A nanobody against a phage integrase family protein

The target, a phage integrase family protein from Pseudomonadota, had this sequence: MALTDIKIRQARAASKPIKLADSNGLYIEVKPNGSKLWRYRYRIAGKENVFAIGEYPKVSLHAARLARDNARALVRKGTHPAQARRREIAQTVEEAREPLKPSLTNGSTRRRDSGCPATTLRYPA

The starting nanobody, numbered sequentially along its chain, was: QVQLVESGGGLVQAEGSLRLSCLVSGDVSIDGPMGWYRQAPGKQREFVARIALFLPPSYADSVRGRFTISKDNSKKTLYLQMGSLQPEDTAVYYCRLRSDNSYWGQGTQVTVSS

Backbone model:
């Protein structure tokens, strides 16, 4: 049962959060305060985990599905999506702090970032 | 073997538009950030746009508002929609996938005439 924007916009929770499933582990959690949060449920080594993708509507249905697909690919390799997201934040900060400089055509590769930066991700669509 | 093959380049008049494609082939999922880079004659390769796994897309200041990066996971294809093209956008455009390794395409030429 695939979600639609109409179904998401109309969803309301009373006293407890509700979950509306899309596909392949993606769902949206609708909280009583009106927040609508994209989640991706997955397993690594037999343990169930939940990855927080972001909040609707900043993260659109299409963007959430893309993030879910990216997360699934990581999970197939045994990588937790939150870990990869932390690495992305670190890489983005490095690019912003070090604007493009002239370098040799065969330019040296920067040292790779650690795999686990400790930052909160936001993923607008 | 992983291959990135760019297409969609060509000659276009200033203020024109082009759409570049980058097909990822081989036994790999698109599980890392992807991006477009470009190298004009006599210049260093420079960043153009990046689409992350979980962050919003990023653009070089020189192309912000004119270029749009997107990805279709089912087709394993990265796109760059280029609008309002100017002669200074003339370059070879390269696709990049940052997985466990950094993979590059061989490039596609974009030439913008006035």
């Amino acid at each position: 049962m695939a979600l639609t924007d109409i179904k998401i916009r109309q969803a309301r929770a009373a006293s407890k959060p509700i979950k509306l499933a899309d596909s392949n582990g993606l769902y949206i959690e609708v909280k009583p305060n009106g927040s609508k949060l994209w989640r991706y449920r997955y397993r690594i080594a037999g343990k169930e985990n939940v990855f927080a993708i972001g909040e609707y509507p900043k993260v659109s249905l299409h963007a959430a599905r893309l993030a879910r697909d990216n997360a699934r690919a990581l999970v197939r390799k045994g990588t937790h999506p939150a870990q990869a997201r932390r690495r992305e934040i670190a890489q983005t900060v490095e690019e912003a702090r070090e604007p493009l400089k002239p370098s040799l055509t065969n330019g040296s590769t920067r040292r790779r970032d650690s795999g686990c930066p400790a930052t909160t991700l936001r993923y607008p669509a | 073997q992983v291959q990135l093959v760019e297409s969609g380049g060509g000659l276009v008049q200033a203020e024109g538009s082009l759409r570049l494609s980058c097909l990822v082939s081989g036994d790999v999922s698109i599980d890392g950030p992807m991006g477009w880079y470009r190298q004009a004659p006599g210049k260093q390769r420079e960043f153009v746009a990046r689409i992350a796994l979980f962050l919003p897309p990023s653009y070089a200041d020189s192309v912000r508002g004119r270029f749009t990066i997107s990805k279709d996971n089912s087709k394993k294809t990265l796109y760059l929609q280029m609008g309002s093209l100017q002669p200074e956008d003339t370059a070879v455009y390269y696709c990049r996938l940052r997985s466990d390794n950094s993979y590059w395409g061989q490039g596609t030429q974009v030439t913008v005439s006035s």

The site was mostly helical, with a largely nonpolar patch around target Phe51, Ala67, Ala71 and Leu74 and a polar stretch from Glu88 to Glu95. The binder's CDR2 laid Phe54 on the patch, flanked by Leu53 and Leu55. Binder Asp31 formed a salt bridge with target Lys77, and binder Arg50 and Arg98 both paired with target Glu95. All structures and effects described here came from computation, and none from experiment.

The first step put isoleucine in place of Ala52 and tyrosine in place of Phe54, both in the binder's CDR2, and was expected to hurt badly. No reliable complex emerged. Ala52 had only grazed target Glu88, whereas Phe54 had lain among target Phe51, Ala71, Leu74 and Pro81. Either extra bulk or a buried hydroxyl could have been responsible.

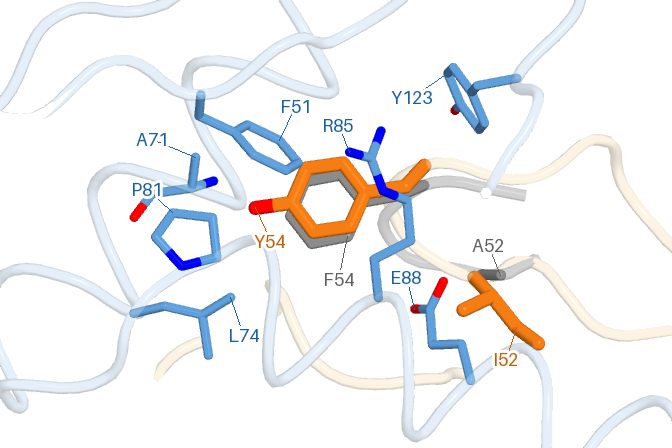
Tyrosine for Phe54 and isoleucine for Ala52, laid onto the earlier pose near target Phe51, Leu74 and Glu88, with old side chains gray, new ones orange and target residues blue. Only one of the repeated predictions is pictured each time, with dashes for its possible hydrogen bonds; the discussion ignores those that don't recur across predictions.

Histidine in place of binder Arg50, with proline in place of Leu53, was expected to hurt. The docking became uncertain. Histidine could hardly reproduce arginine's reach to target Thr92 and Glu95, and proline, lacking an amide hydrogen, may have disturbed the backbone hydrogen bonds to target Asn70 and Glu88.

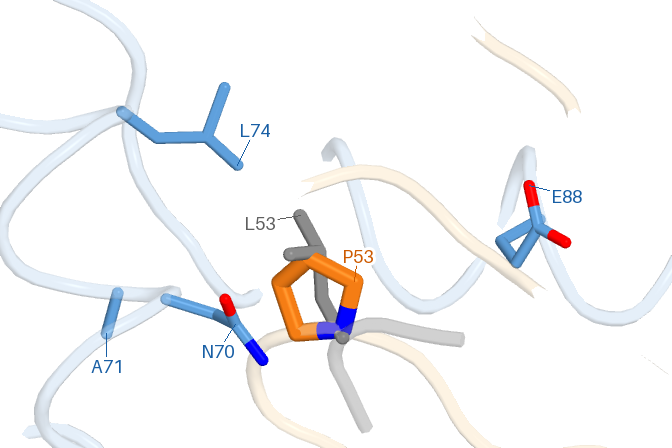
Proline for Leu53, beside target Asn70, Leu74 and Glu88.

Phenylalanine in place of Pro56, in the binder's CDR2, was expected to help. Proline had made no stable contact, while the ring brushed target Lys58, Val59 and Ala63. The binder also shifted, and its Arg96 gained a salt bridge with target Glu98, so the benefit may have been partly indirect. This became the working design.

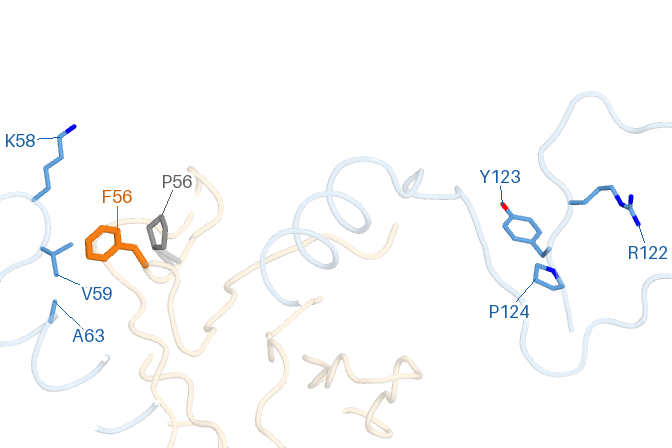
Phenylalanine for Pro56, near target Lys58, Val59 and Ala63.

In the binder's CDR3, leucine in place of Arg98 and aspartate in place of Ser99 were together expected to hurt. Salt bridges to target Glu94, Glu95 and Glu98 gave way to packing against target Gln91, and position 99 lost its backbone hydrogen bond to that glutamine. A more negative loop probably suited this acidic stretch poorly, though the two effects could not be separated.

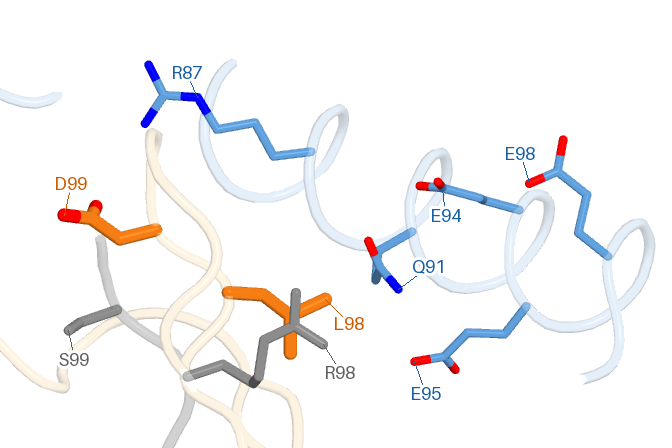
Leucine for Arg98 and aspartate for Ser99, with target Gln91, Glu94, Glu95 and Glu98.

The next step combined tyrosine in place of binder Phe54 with glutamine in place of Arg98, and was expected to hurt severely. No dependable pose remained. The pair had altered both the nonpolar anchor and a charge facing the target's glutamates.

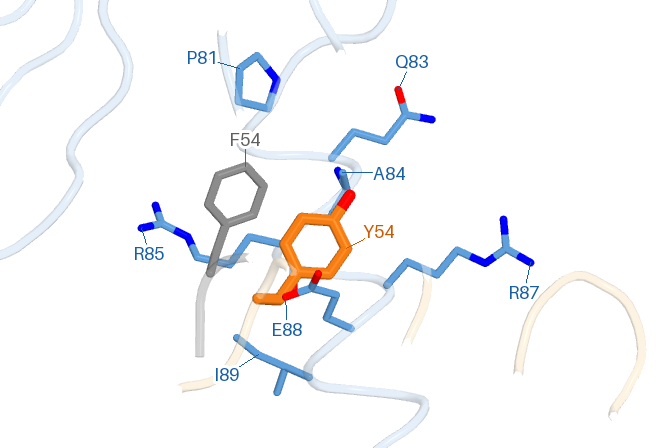
Tyrosine for Phe54, laid onto the earlier pose near target Pro81, Arg85 and Glu88.

On its own, valine in place of binder Leu55 was expected to hurt. Leucine had packed against target Glu88, whereas valine made only a backbone hydrogen bond to it, and binder Arg98 stopped packing on target Glu95. The shorter side chain apparently covered the helix less well.

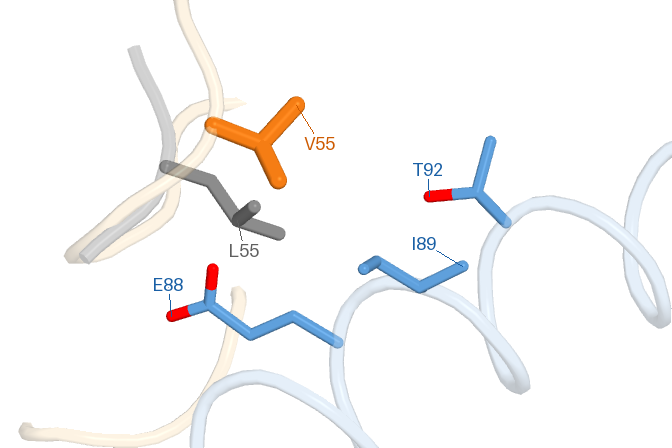
Valine for Leu55, beside target Glu88, Ile89 and Thr92.

Glutamine in place of Gly32 in the binder's CDR1, with tryptophan in place of Asp100 in CDR3, was also expected to hurt. Neither new side chain settled against the target. The salt bridge from Asp100 to target Arg87 was gone, as was that from binder Arg96 to target Glu98, which may account for part of the cost.

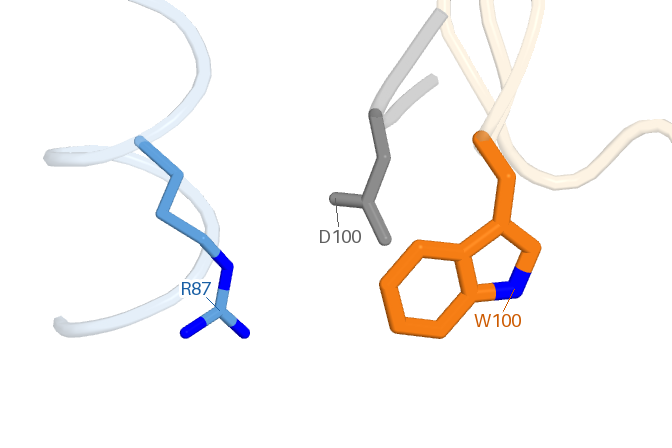
Tryptophan for Asp100, near target Arg87.

Arginine in place of binder Leu53 and aspartate in place of Phe54 were expected to hurt greatly. The complex could no longer be placed with confidence. Both original residues had rested on target Leu74, and burying charges there would presumably mean shedding water for little return.

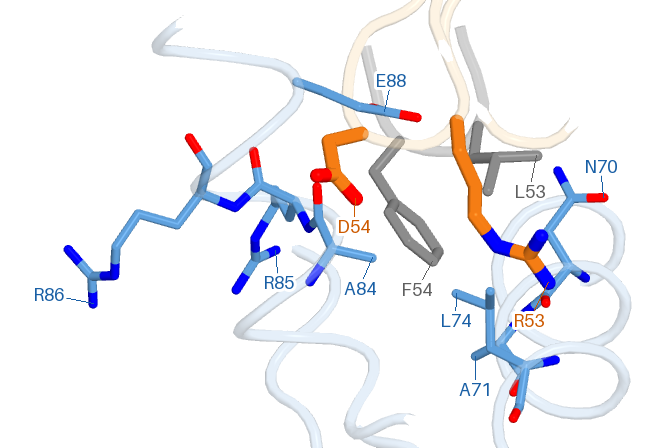
Aspartate for Phe54 and arginine for Leu53, laid onto the earlier pose near target Asn70, Leu74 and Arg85.

Tyrosine in place of binder Phe54, now with threonine in place of Asp100, was expected to hurt heavily. Again there was no trustworthy pose. Threonine removed the charge that had paired with target Arg87, but tyrosine was common to three such failures. Although never tested alone, its hydroxyl seemed poorly accommodated in the pocket.

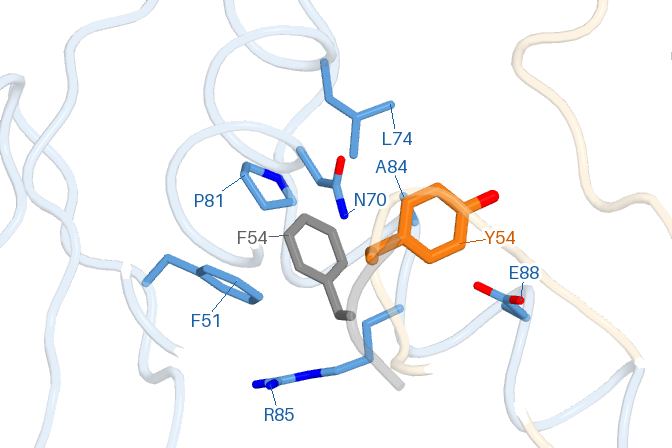
Tyrosine for Phe54, among target Phe51, Leu74, Pro81 and Arg85.

Leucine in place of Ile30 in the binder's CDR1, with arginine in place of Asn101 in CDR3, was expected to help. The pose moved, but neither position held a contact before or after, so the contacts offered no explanation. Both mutations entered the working design.

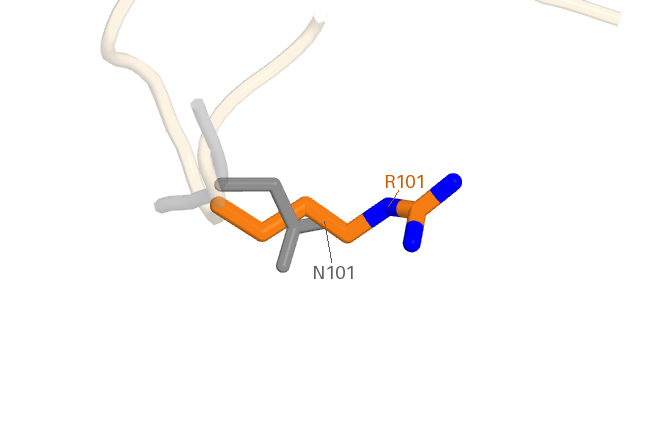
Arginine for Asn101, with no target residue close enough to draw.

Glycine in place of binder Asp31 and valine in place of Phe54 were expected to hurt substantially. Glycine gave up the salt bridge to target Lys77 and the packing on Leu74. Valine still reached target Phe51 and Arg85 but lost Ala67, Asn70, Ala71, Leu74 and Pro81, suggesting that it was too small to fill the pocket.

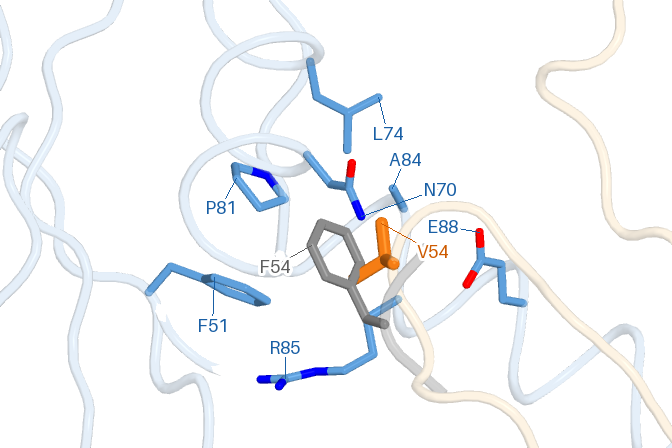
Valine for Phe54, among target Phe51, Leu74, Arg85 and Glu88.

A single mutation, glycine in place of Arg96 in the binder's CDR3, was expected to hurt a great deal. Its salt bridges to target Glu95 and Glu98 vanished, and in the shifted pose binder Arg98 lost its own to target Glu94 and Glu95. Glycine may have loosened the base of the loop as well as removing a charge.

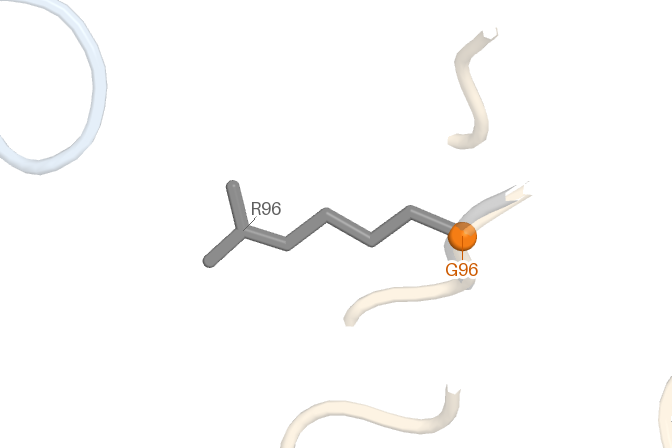
Glycine for Arg96, with the old binder laid onto the new pose and no target residue close enough to draw.

Histidine in place of binder Leu53 was expected to hurt sharply. The backbone hydrogen bonds to target Asn70 and Glu88 survived, but the packing on those residues and Leu74 did not. Neighbouring Phe54 also lost touch with target Ala67 and Asn70. New framework contacts elsewhere did not compensate, and I inferred that leucine helped seat the aromatic ring.

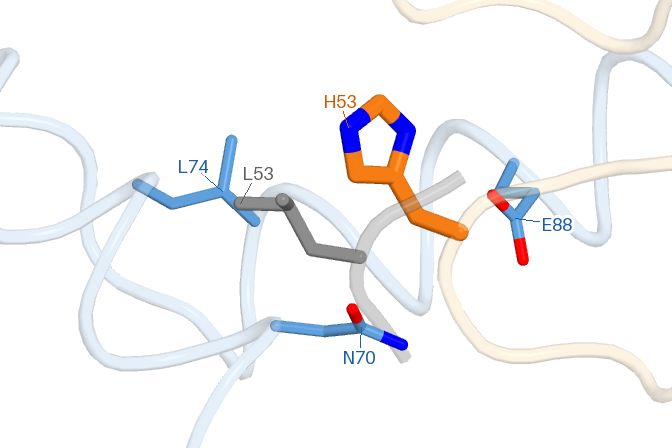
Histidine for Leu53, beside target Asn70, Leu74 and Glu88.

Lysine in place of Ser58 in the binder's CDR2, with glycine in place of Ser99 in CDR3, was expected to help. The lysine came just within reach of target Glu95, a suitable charge partner, and glycine kept a faint contact with target Gln91. The binder resettled, with its Pro33 gaining target Thr92 and its Leu55 leaving target Ile89. Either mutation could have driven the gain, and both joined the working design.

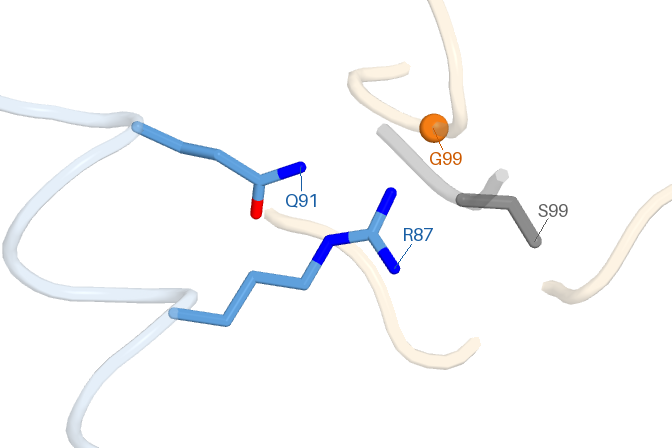
Glycine for Ser99, near target Arg87 and Gln91.

Phenylalanine in place of binder Leu55, with asparagine in place of Arg98, was expected to hurt considerably. The ring kept target Glu88 but exchanged Thr92 for Ile89 and Thr119, while asparagine hydrogen-bonded to target Gln91 without replacing the salt bridge to Glu95. Binder Pro33 and Arg50 also stopped packing on target Thr92, so the larger ring may have displaced the binder along the helix.

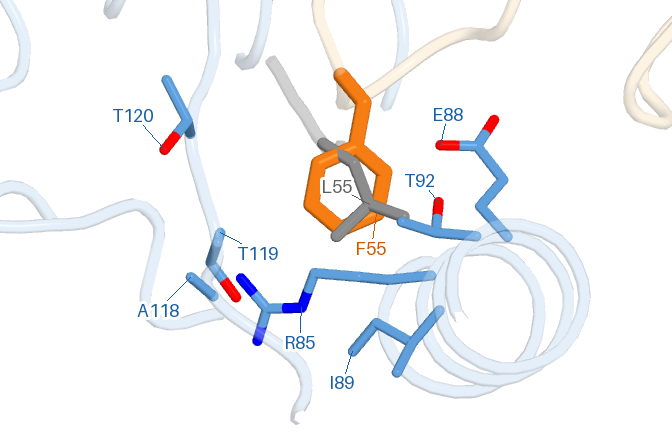
Phenylalanine for Leu55, with target Glu88, Ile89, Thr92 and Thr119.

Leucine in place of binder Phe56 and aspartate in place of Ser102 in CDR3 were expected to hurt. Leucine still packed on target Lys58, and position 102 stayed clear of the target. The pose shifted, but the contacts left the loss unexplained.

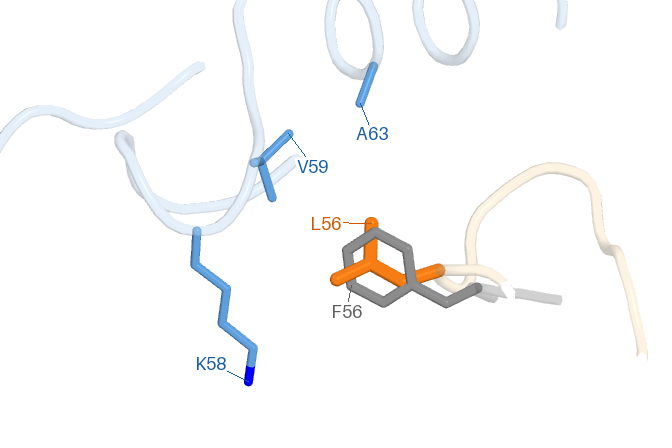
Leucine for Phe56, near target Lys58, Val59 and Ala63.

Valine in place of binder Gly32 was expected to hurt badly. Neither residue held a contact, yet binder Pro33 and Arg50 lost their packing on target Thr92. Together with the earlier glutamine variant, this suggested that CDR1 needed glycine's compactness or backbone freedom here.

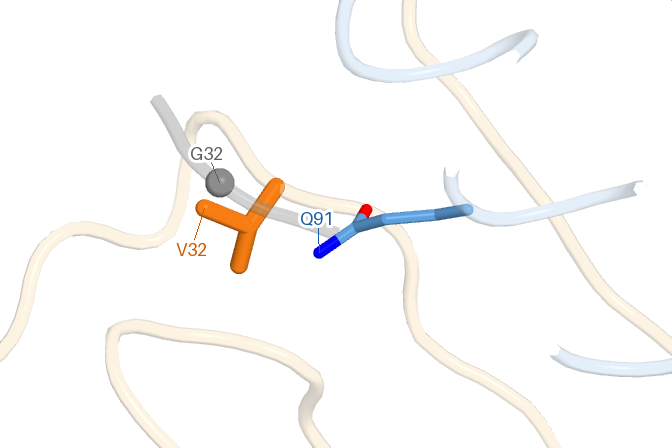
Valine for Gly32, near target Gln91.

Glutamate in place of binder Ala52, with asparagine in place of Arg96, was expected to hurt severely. Alanine had packed on target Glu88, and its replacement brought two negative charges together. Binder Pro33 came away from target Glu88, Gln91 and Thr92. Repulsion was a plausible cause, but although Arg96 had no stable contact in this working design, the earlier glycine result suggested its loss could matter too.

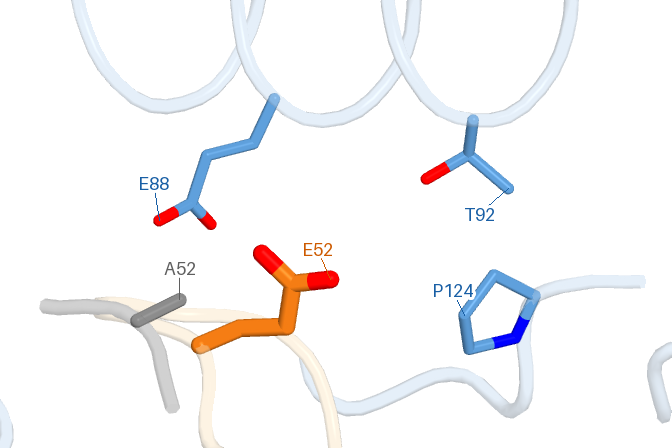
Glutamate for Ala52, with target Glu88 and Thr92.

Serine in place of binder Arg98 was expected to make no real difference. A hydrogen bond to target Glu95 replaced the salt bridge and the contacts with target Gln91. Arginine was therefore dispensable in this background, which cast more suspicion on the partner mutations in earlier steps that changed it. The working design kept Arg98.

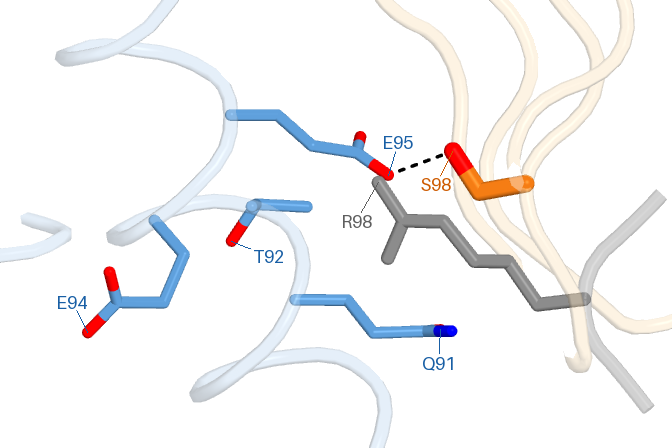
Serine for Arg98, near target Gln91, Glu94 and Glu95.

The best design was the one from step fourteen, carrying Leu30, Phe56, Lys58, Gly99 and Arg101. It had a confidently modelled interface and was expected to be far better than the starting nanobody.

Its sequence was: QVQLVESGGGLVQAEGSLRLSCLVSGDVSLDGPMGWYRQAPGKQREFVARIALFLFPKYADSVRGRFTISKDNSKKTLYLQMGSLQPEDTAVYYCRLRGDRSYWGQGTQVTVSS

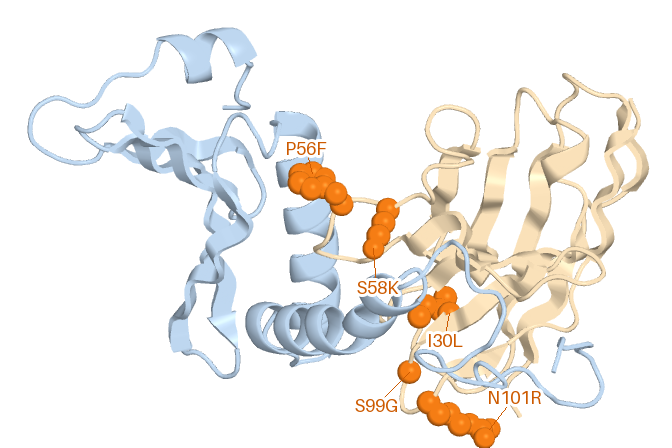
The whole final complex, with the target pale blue, the binder pale orange and side chains that differ from the start as orange spheres.

The predictions favored, above all, a hydrophobic CDR2 tip. Binder Phe54 filled the pocket around target Phe51, Ala67, Ala71 and Leu74, with Leu53 covering target Asn70 and Leu74 and the backbone hydrogen-bonding to target Asn70 and Glu88. Leucine suited binder position 55 against target Glu88 and Thr92, and phenylalanine suited position 56 beside target Lys58. Small residues at binder positions 32 and 52 appeared to let Pro33 lie against the helix.

Around that core, the models favored complementary charge, with binder Asp31 facing target Lys77, Arg50 facing target Glu95, and Arg96 retained in CDR3. Binder position 98 accepted either arginine or serine. They argued against polar, charged or undersized replacements at binder positions 53 and 54, even tyrosine for phenylalanine, as well as a side chain at 32, a shorter or bulkier residue at 55, and added negative charge near the target's glutamates.